The target is an ACT domain-containing protein from Methylococcales, and the binder is an antibody Fv with a heavy chain (HC) and a light chain (LC).

Target sequence: MRLPIIITASSNDHLLNNIMQFFLTQKVHISNVTLHTASDATATLLLSVHITDIQQLESLLEKALHLTGIINATRKK

Starting design: VH: EVQLVQSGAEVKKPGESLKISCKGSGYNFGYYNVGWVRQMPGKGLEWMGFILPLVSYTNYAPSFQGQVTISADKSISTAYLQWSSLKASDTAMYYCARDIGKDFELALESWGQGTLVTVSS VL: DIQMTQSPSSLSASVGDRVTITCRASQSIEDDLAWYQQKPGKAPKLLIYAASTLQSGVPSRFSGSGSGTDFTLTISSLQPEDFATYYCQQWYGAYQTFGQGTKVEIK

Predicted starting complex, target first:
């Protein structure tokens, strides 16, 4: 199942790299990744992930929220 | 102004290696996907894959996985498409393109001029 | 993989005609669809994204509609510069795919 995910974080290349490395270690296929930065020094990382288990997604989002510099991690409605 | 400038046309023989380039300007290169699209003579467009240069994340179409390498060098704002051993069937026009860069939109907004690759004996 | 099928593969029309081109996905792609125009010897040009959103700088005679599996590109009044091949593209699936193209020729 394809699930769009929105991650808001500080606009910092090192942090954004760490966020991507986190998702790459989670055995999910990422078909889409885009990045948007704002004037308030925040960044939004938009991921389309393909998973087979909704509990896998919930676990992913909870783990992501514990990364330093993450402001929010949610599914797109 | 966003621009993608590709390397010049190539004439190669089967078995030779090749690396073609796509240099982006007018935007933060690392933050946007660069896609590669093949068009064989007289044929339609084929999506080959993309790279997000910030993290070197790549996604390949299944028919191109293991057939080509997509890479990027952020320090010179350049993406690459590479073959280790060309075949005559690799004769085509190759485009690079950058996505819109917002709202999960992967539509290809900005395109390079294309690189014609001719592989013949 | 999601297959994209365009209809017709070619058509002939006169300047001023209303032209419609369809694109069908093998499964629902929601509105993750774009339309491109390509003229001979040139790179494709984005016309429409998100199924119906007109790209900046594209004439308002172009419009897109549809969602799910069935999509339509419409040119309300064909102009001489609209001779081209038109492609749809989806990015809903694990891998992106193009339709096979529709060539528009003037009678």
């Amino acid at each position: 199942m394809r699930l769009p995910i929105i991650i808001t974080a500080s606009s910092n290349d090192h942090l954004l790299n760490n966020i991507m490395q986190f998702f790459l270690t989670q055995k999910v296929h990422i078909s889409n990744v885009t990045l948007h930065t704002a004037s308030d020094a925040t960044a939004t990382l938009l991921l389309s992930v393909h998973i087979t288990d909704i509990q896998q997604l919930e676990s992913l989002l909870e783990k992501a929220l514990h990364l330093t510099g993450i402001i929010n991690a949610t599914r797109k409605k | 102004e966003v621009q993608l400038v590709q390397s010049g046309a190539e004439v190669k023989k089967p078995g030779e290696s090749l690396k073609i380039s796509c240099k982006g300007s007018g935007y933060n290169f690392g933050y946007y996907n660069v896609g590669w699209v093949r068009q064989m003579p007289g044929k339609g467009l084929e999506w080959m894959g993309f790279i997000l240069p910030l993290v070197s994340y790549t996604n390949y179409a299944p028919s191109f996985q293991g057939q080509v390498t997509i890479s990027a060098d952020k320090s010179i704002s350049t993406a690459y498409l590479q073959w280790s051993s060309l075949k005559a069937s690799d004769t085509a026009m190759y485009y690079c393109a950058r996505d819109i860069g917002k709202d999960f939109e992967l539509a290809l907004e900005s395109w390079g001029q294309g690189t014609l690759v001719t592989v013949s004996s | 993989d999601i297959q994209m099928t365009q209809s017709p593969s070619s058509l002939s029309a006169s300047v001023g005609d209303r032209v419609t081109i369809t694109c069908r996905a093998s499964q629902s792609i929601e509105d993750d669809l774009a339309w491109y125009q390509q003229k001979p010897g040139k790179a494709p040009k984005l016309l429409i994204y998100a199924a119906s959103t007109l790209q900046s700088g594209v004439p308002s005679r172009f419009s897109g509609s549809g969602s799910g599996t069935d999509f339509t590109l419409t040119i309300s009044s064909l102009q001489p510069e609209d001779f081209a091949t038109y492609y749809c593209q989806q990015w809903y699936g694990a891998y992106q795919t193009f339709g096979q193209g529709t060539k528009v020729e003037i009678k």

The site spans a helical face (D13, L16, N17, M20, L24), the adjoining strand from H29 to T37, and nearby strand residues including R2, P4, L46 and H50. Numbering is sequential along each chain; binder residues carry HC or LC, and target residues go unprefixed. All structures and binding outcomes here come from computation, not measurement.

## Variant 1: HC Y31W, L54H and Y57L

HC Y31 hydrogen-bonds to D13 and contacts L35 and T37; HC L54 contacts D13 and L16; HC Y57 lies against M20, L24 and I30, hydrogen-bonding to the I30 backbone. With all three replaced, predicted engagement is far worse than for the starting design. No reliable pose emerges, and the blame cannot be apportioned.

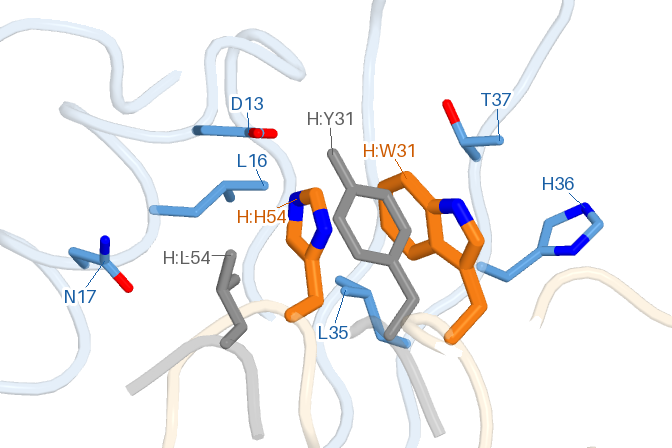
HC Y31W and L54H near D13, L16 and L35, with old side chains gray, new ones orange and target residues blue. These views use one predicted model apiece and draw its polar contacts as dashes; the text counts only contacts that most of the models share.

## Variant 2: LC A94R

LC A94 rests on H29 and hydrogen-bonds to it through its backbone. This variant is expected to bind about as tightly as the running best. Arginine keeps those contacts and reaches H50, without evident benefit.

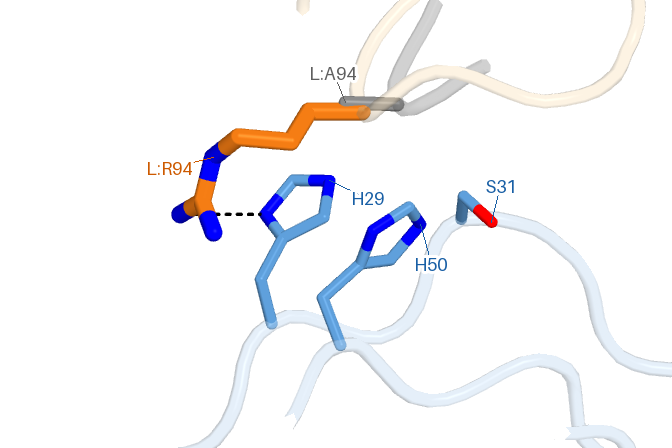
LC A94R beside H29, S31 and H50.

## Variant 3: LC G93S

LC G93 only grazes S31 and H50. The substitution is likely about neutral for predicted binding. Serine brushes S31 and N32, and a new hydrogen bond to T34 elsewhere may offset contacts lost at H29 and S31.

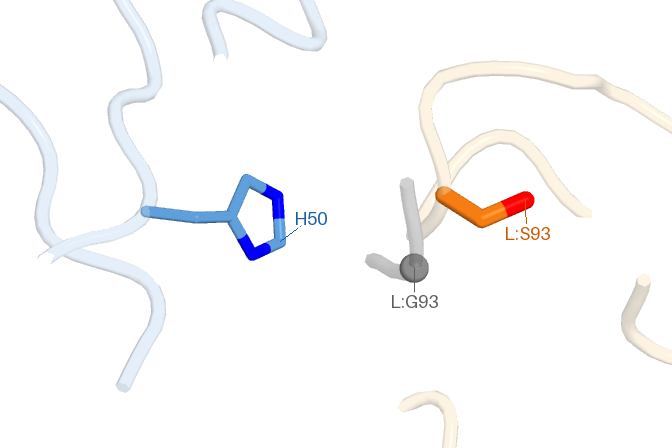
LC G93S near H50.

## Variant 4: HC Y31F, HC F104I and LC Y92Q

HC Y31 meets D13, L35 and T37; HC F104 lies against P4, L46, L47 and K76; LC Y92 contacts R2. The modelled grip is greatly loosened, with no dependable pose. Losing a hydroxyl and two aromatic rings could cost both hydrogen bonding and packing, but no substitution is isolated.

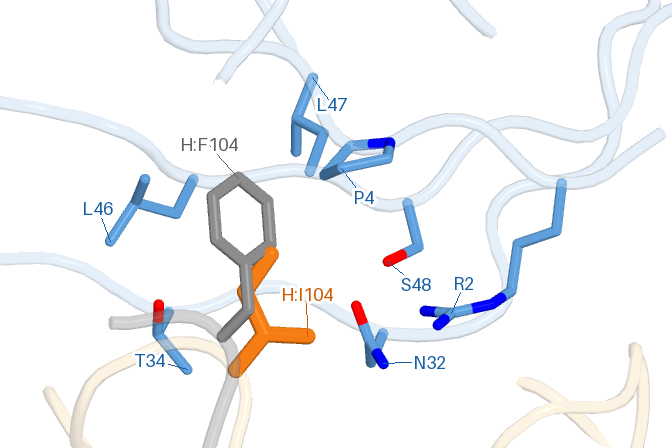
HC F104I near P4, L46 and L47.

## Variant 5: HC V55H

HC V55 sits against N17 and M20 on the helix. With histidine in place, predicted engagement is worse. The pose is uncertain, but a larger, polar ring may fit poorly here.

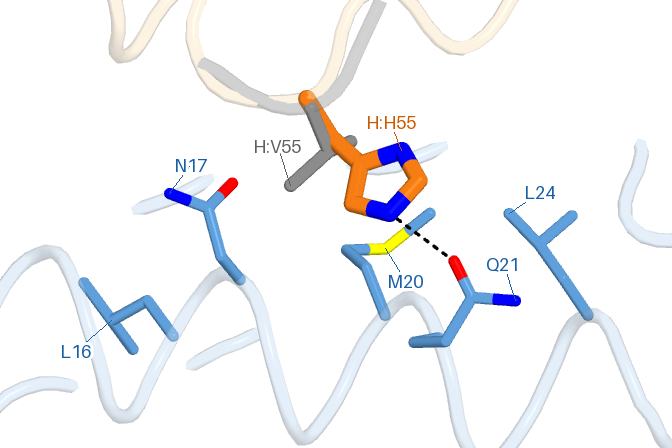
HC V55H facing N17, M20 and Q21.

## Variant 6: HC L54H, HC Y57D and LC A94Q

HC L54 contacts D13 and L16, HC Y57 covers M20, L24 and I30, and LC A94 meets H29. This variant is predicted to bind far less tightly, and it cannot be placed reliably. A charged aspartate against hydrophobic residues is a plausible, unproven culprit.

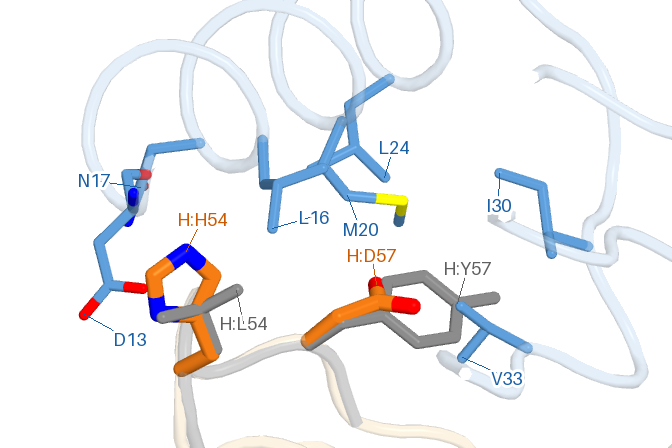
HC Y57D and L54H laid onto the earlier pose, near L16, M20, L24 and I30.

## Variant 7: HC G101Y

HC G101 makes only glancing contact with L35. Tyrosine is expected to be detrimental to binding. No trustworthy pose results; the ring may lack room, or the loop may need glycine's flexibility.

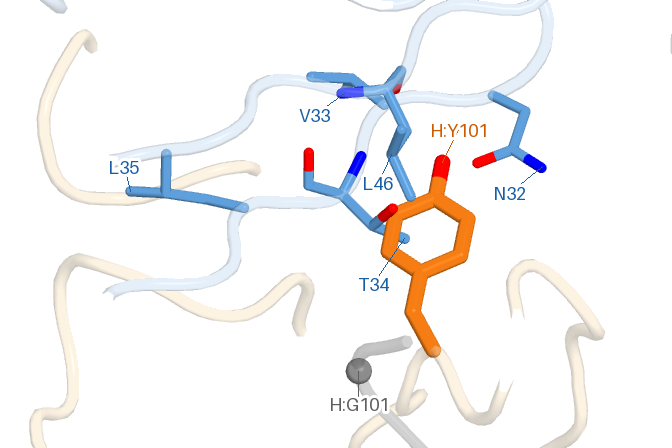
HC G101Y laid onto the earlier pose, near T34 and L35.

## Variant 8: HC Y57F

HC Y57 contacts M20, L24 and I30 and hydrogen-bonds to the I30 backbone. Removing its hydroxyl greatly tightens the predicted grip, and this becomes the running best.

Phenylalanine gives up the hydrogen bond, keeps the packing and adds S31 and V33. Elsewhere, HC N59 and LC W91 gain hydrogen bonds to the strand, while LC A94 loses its bond to H29. This hydrophobic patch probably prefers a wholly nonpolar ring: a buried hydroxyl must shed its water, and a hydrogen bond does not always repay that cost.

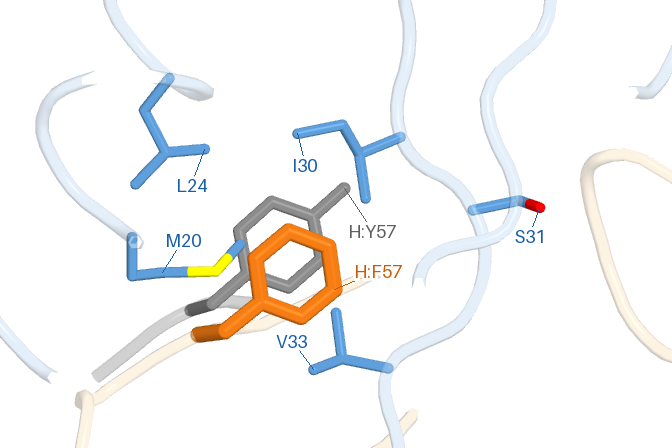
HC Y57F against M20, L24, I30 and V33.

## Variant 9: HC F57A

HC F57 now spans M20, L24, I30, S31 and V33. With alanine there, the target is predicted to be engaged worse than by the running best. The methyl group scarcely reaches M20 and V33, suggesting that the patch needs filling.

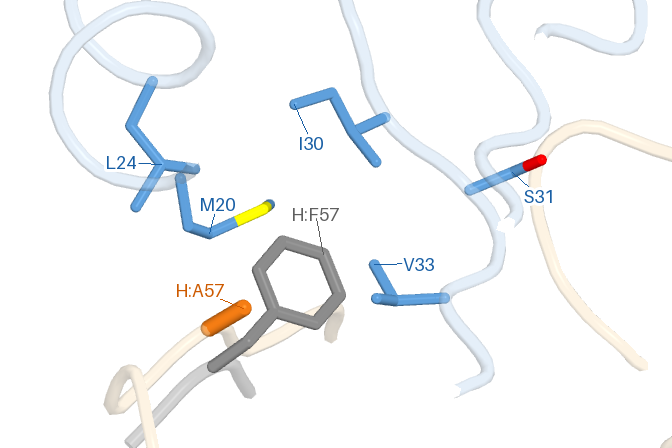
HC F57A near M20, I30 and V33.

## Variant 10: LC A94R

Now that HC F57 is present, LC A94 only skims H29, S31 and H50. This variant is predicted to bind more tightly, and it becomes the running best. Arginine lies against H29 and H50, perhaps restoring contact that alanine had lost. A substitution that looked neutral in variant 2 can thus help in another background.

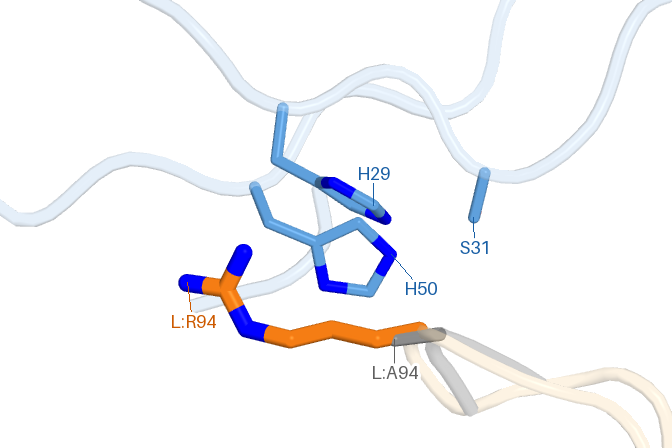
LC A94R alongside H29 and H50.

## Variant 11: LC W91H

LC W91 hydrogen-bonds to N32 through its backbone. Histidine is computed to be detrimental to binding. That bond survives, but LC Q96 loses its own to N32, so the larger ring may help position its neighbours.

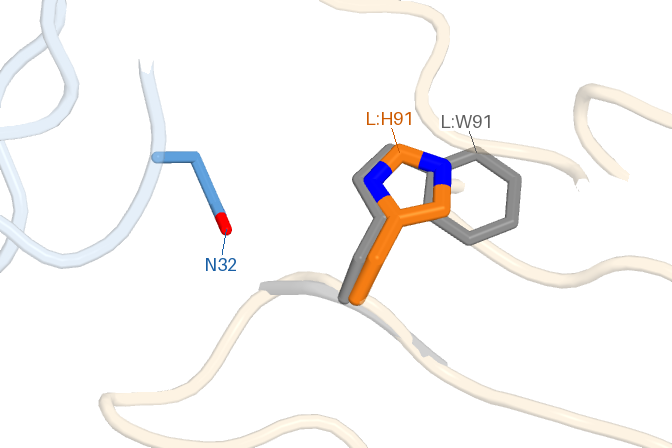
LC W91H beside N32.

## Variant 12: HC F57L, HC G101L and LC W91H

HC F57 covers the hydrophobic patch, HC G101 grazes T34 and L35, and LC W91 bonds to N32. The predicted grip is much looser, with no credible pose. LC W91H is already unfavorable alone, and the other two may compound it.

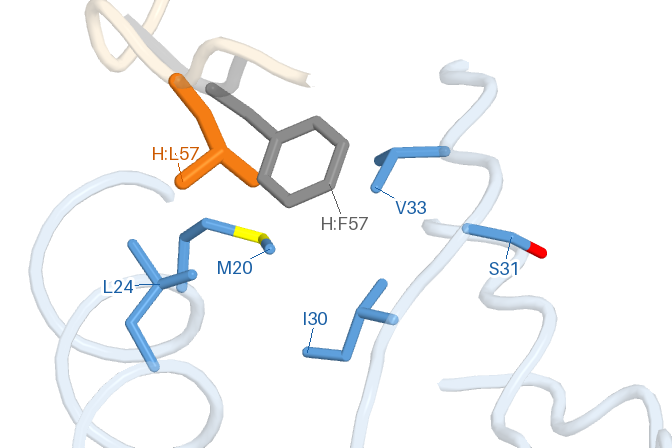
HC F57L laid onto the earlier pose, near M20, L24 and I30.

## Variant 13: HC L54Y

HC L54 contacts D13 and L16, and its backbone bonds to N17. With tyrosine in place, modelled engagement is about as good as for the running best, so it is not kept. Tyrosine reaches L35 and hydrogen-bonds to D13 and the S11 backbone, but HC Y31 loses its bond to D13, possibly cancelling the gain.

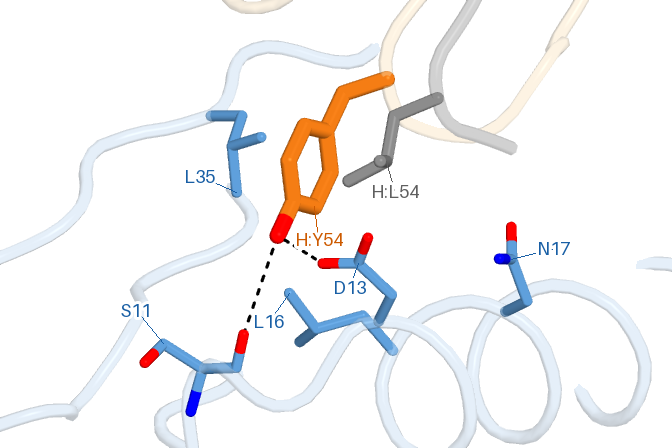
HC L54Y among S11, D13, L16 and L35.

## Variant 14: HC F57H

HC F57 lies over M20, L24, I30, S31 and V33. Taken alone, this variant is expected to bind far less tightly. Histidine loses L24 and S31 and, like the original tyrosine, hydrogen-bonds to the I30 backbone. The setback is larger even than with alanine, suggesting that polarity here costs more than lost bulk.

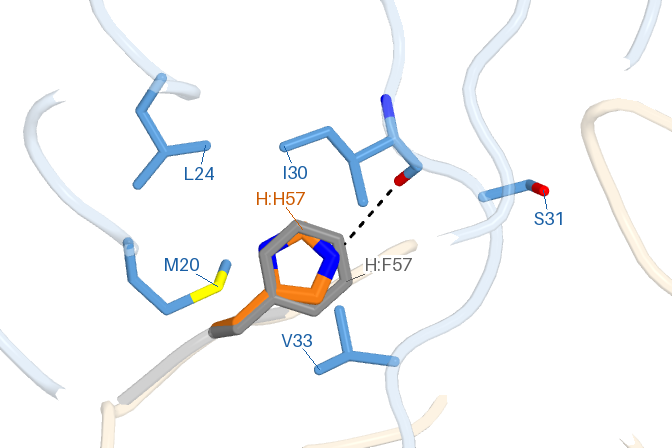
HC F57H against M20, I30 and V33.

## Variant 15: HC V55Q

HC V55 still contacts N17 and M20. Glutamine is predicted to be strongly detrimental to binding, and the pose is unresolved. Like histidine, it is larger and more polar than valine, and either property could be responsible.

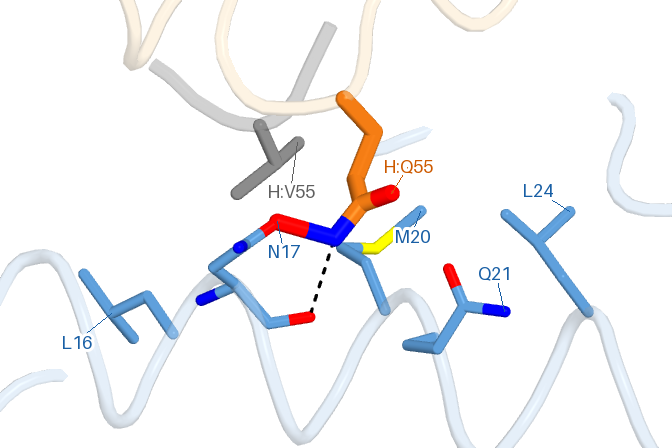
HC V55Q near N17, M20 and Q21.

## Variant 16: HC L54Y, K102L and L106P

HC L54 meets D13, L16 and N17, HC K102 brushes H36, and HC L106 contacts N32 and T34. The predicted grip is tightened, and all three are carried forward.

Tyrosine again reaches L35 and the S11 backbone, leucine only grazes T34, and proline keeps N32. HC N33 gains a hydrogen bond to N32, while those from HC Y31 to D13 and LC W91 to N32 disappear. Since HC L54Y alone was neutral, the CDR-H3 substitutions probably contribute, perhaps by shaping the loop, though the contacts do not settle this.

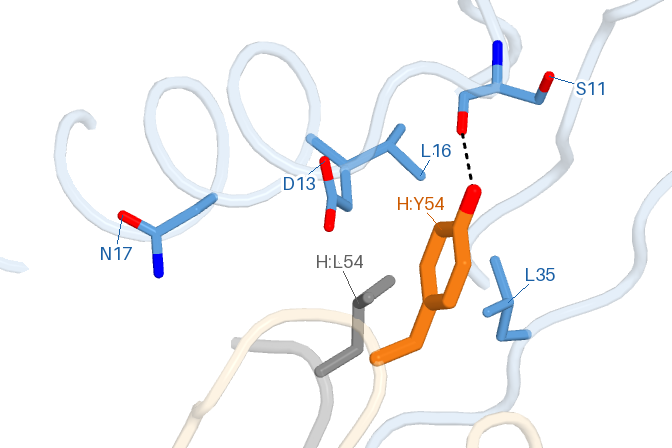
HC L54Y near S11, D13, L16 and L35.

## Variant 17: LC R94Y

LC R94 lies against H29 and H50, with a backbone hydrogen bond to H29. With tyrosine in place, predicted engagement is about the same, and arginine stays. The contacts are preserved, suggesting that reach matters more than charge.

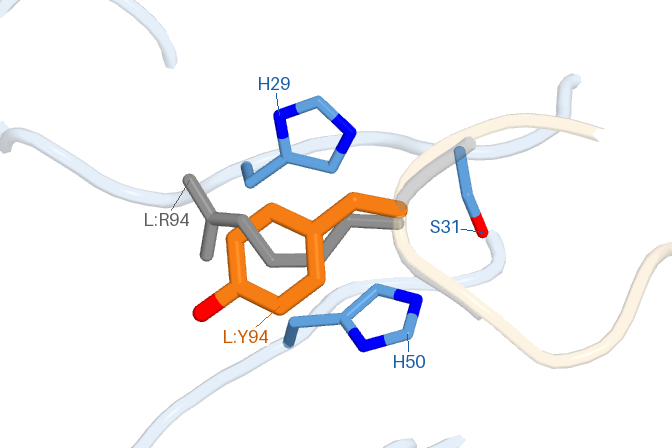
LC R94Y beside H29 and H50.

## What the target wants

The best design is variant 16, carrying HC L54Y, Y57F, K102L and L106P with LC A94R. It is predicted to bind far better than the start, with a confidently modelled interface.

Final design: VH: EVQLVQSGAEVKKPGESLKISCKGSGYNFGYYNVGWVRQMPGKGLEWMGFILPYVSFTNYAPSFQGQVTISADKSISTAYLQWSSLKASDTAMYYCARDIGLDFEPALESWGQGTLVTVSS VL: DIQMTQSPSSLSASVGDRVTITCRASQSIEDDLAWYQQKPGKAPKLLIYAASTLQSGVPSRFSGSGSGTDFTLTISSLQPEDFATYYCQQWYGRYQTFGQGTKVEIK

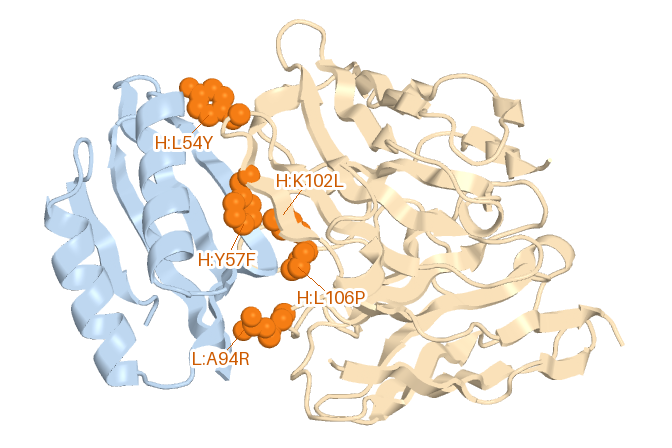
The final complex, with the target pale blue, the binder pale orange and side chains that differ from the start as orange spheres.

Above all, the predictions favor a nonpolar aromatic ring at HC 57, covering M20, L24, I30 and V33. Nearby, they favor compact valine at HC 55 and accept leucine or tyrosine at HC 54. LC 94 suits a side chain large enough to reach both H29 and H50, such as arginine or tyrosine. Glycine is preferred to tyrosine at HC 101, tryptophan to histidine at LC 91, and HC L102 and P106 are supported only in combination with HC Y54.

The modelled interface also rests on HC Y31 against L35 and T37, HC F104 against P4, L46 and K76, and salt bridges from LC E30 and D32 to R2 and from HC K74 to D13, though none is tested alone. The predictions argue against polar or tiny side chains at HC 57, larger polar ones at HC 55, and trading hydrophobic fit for an extra hydrogen bond.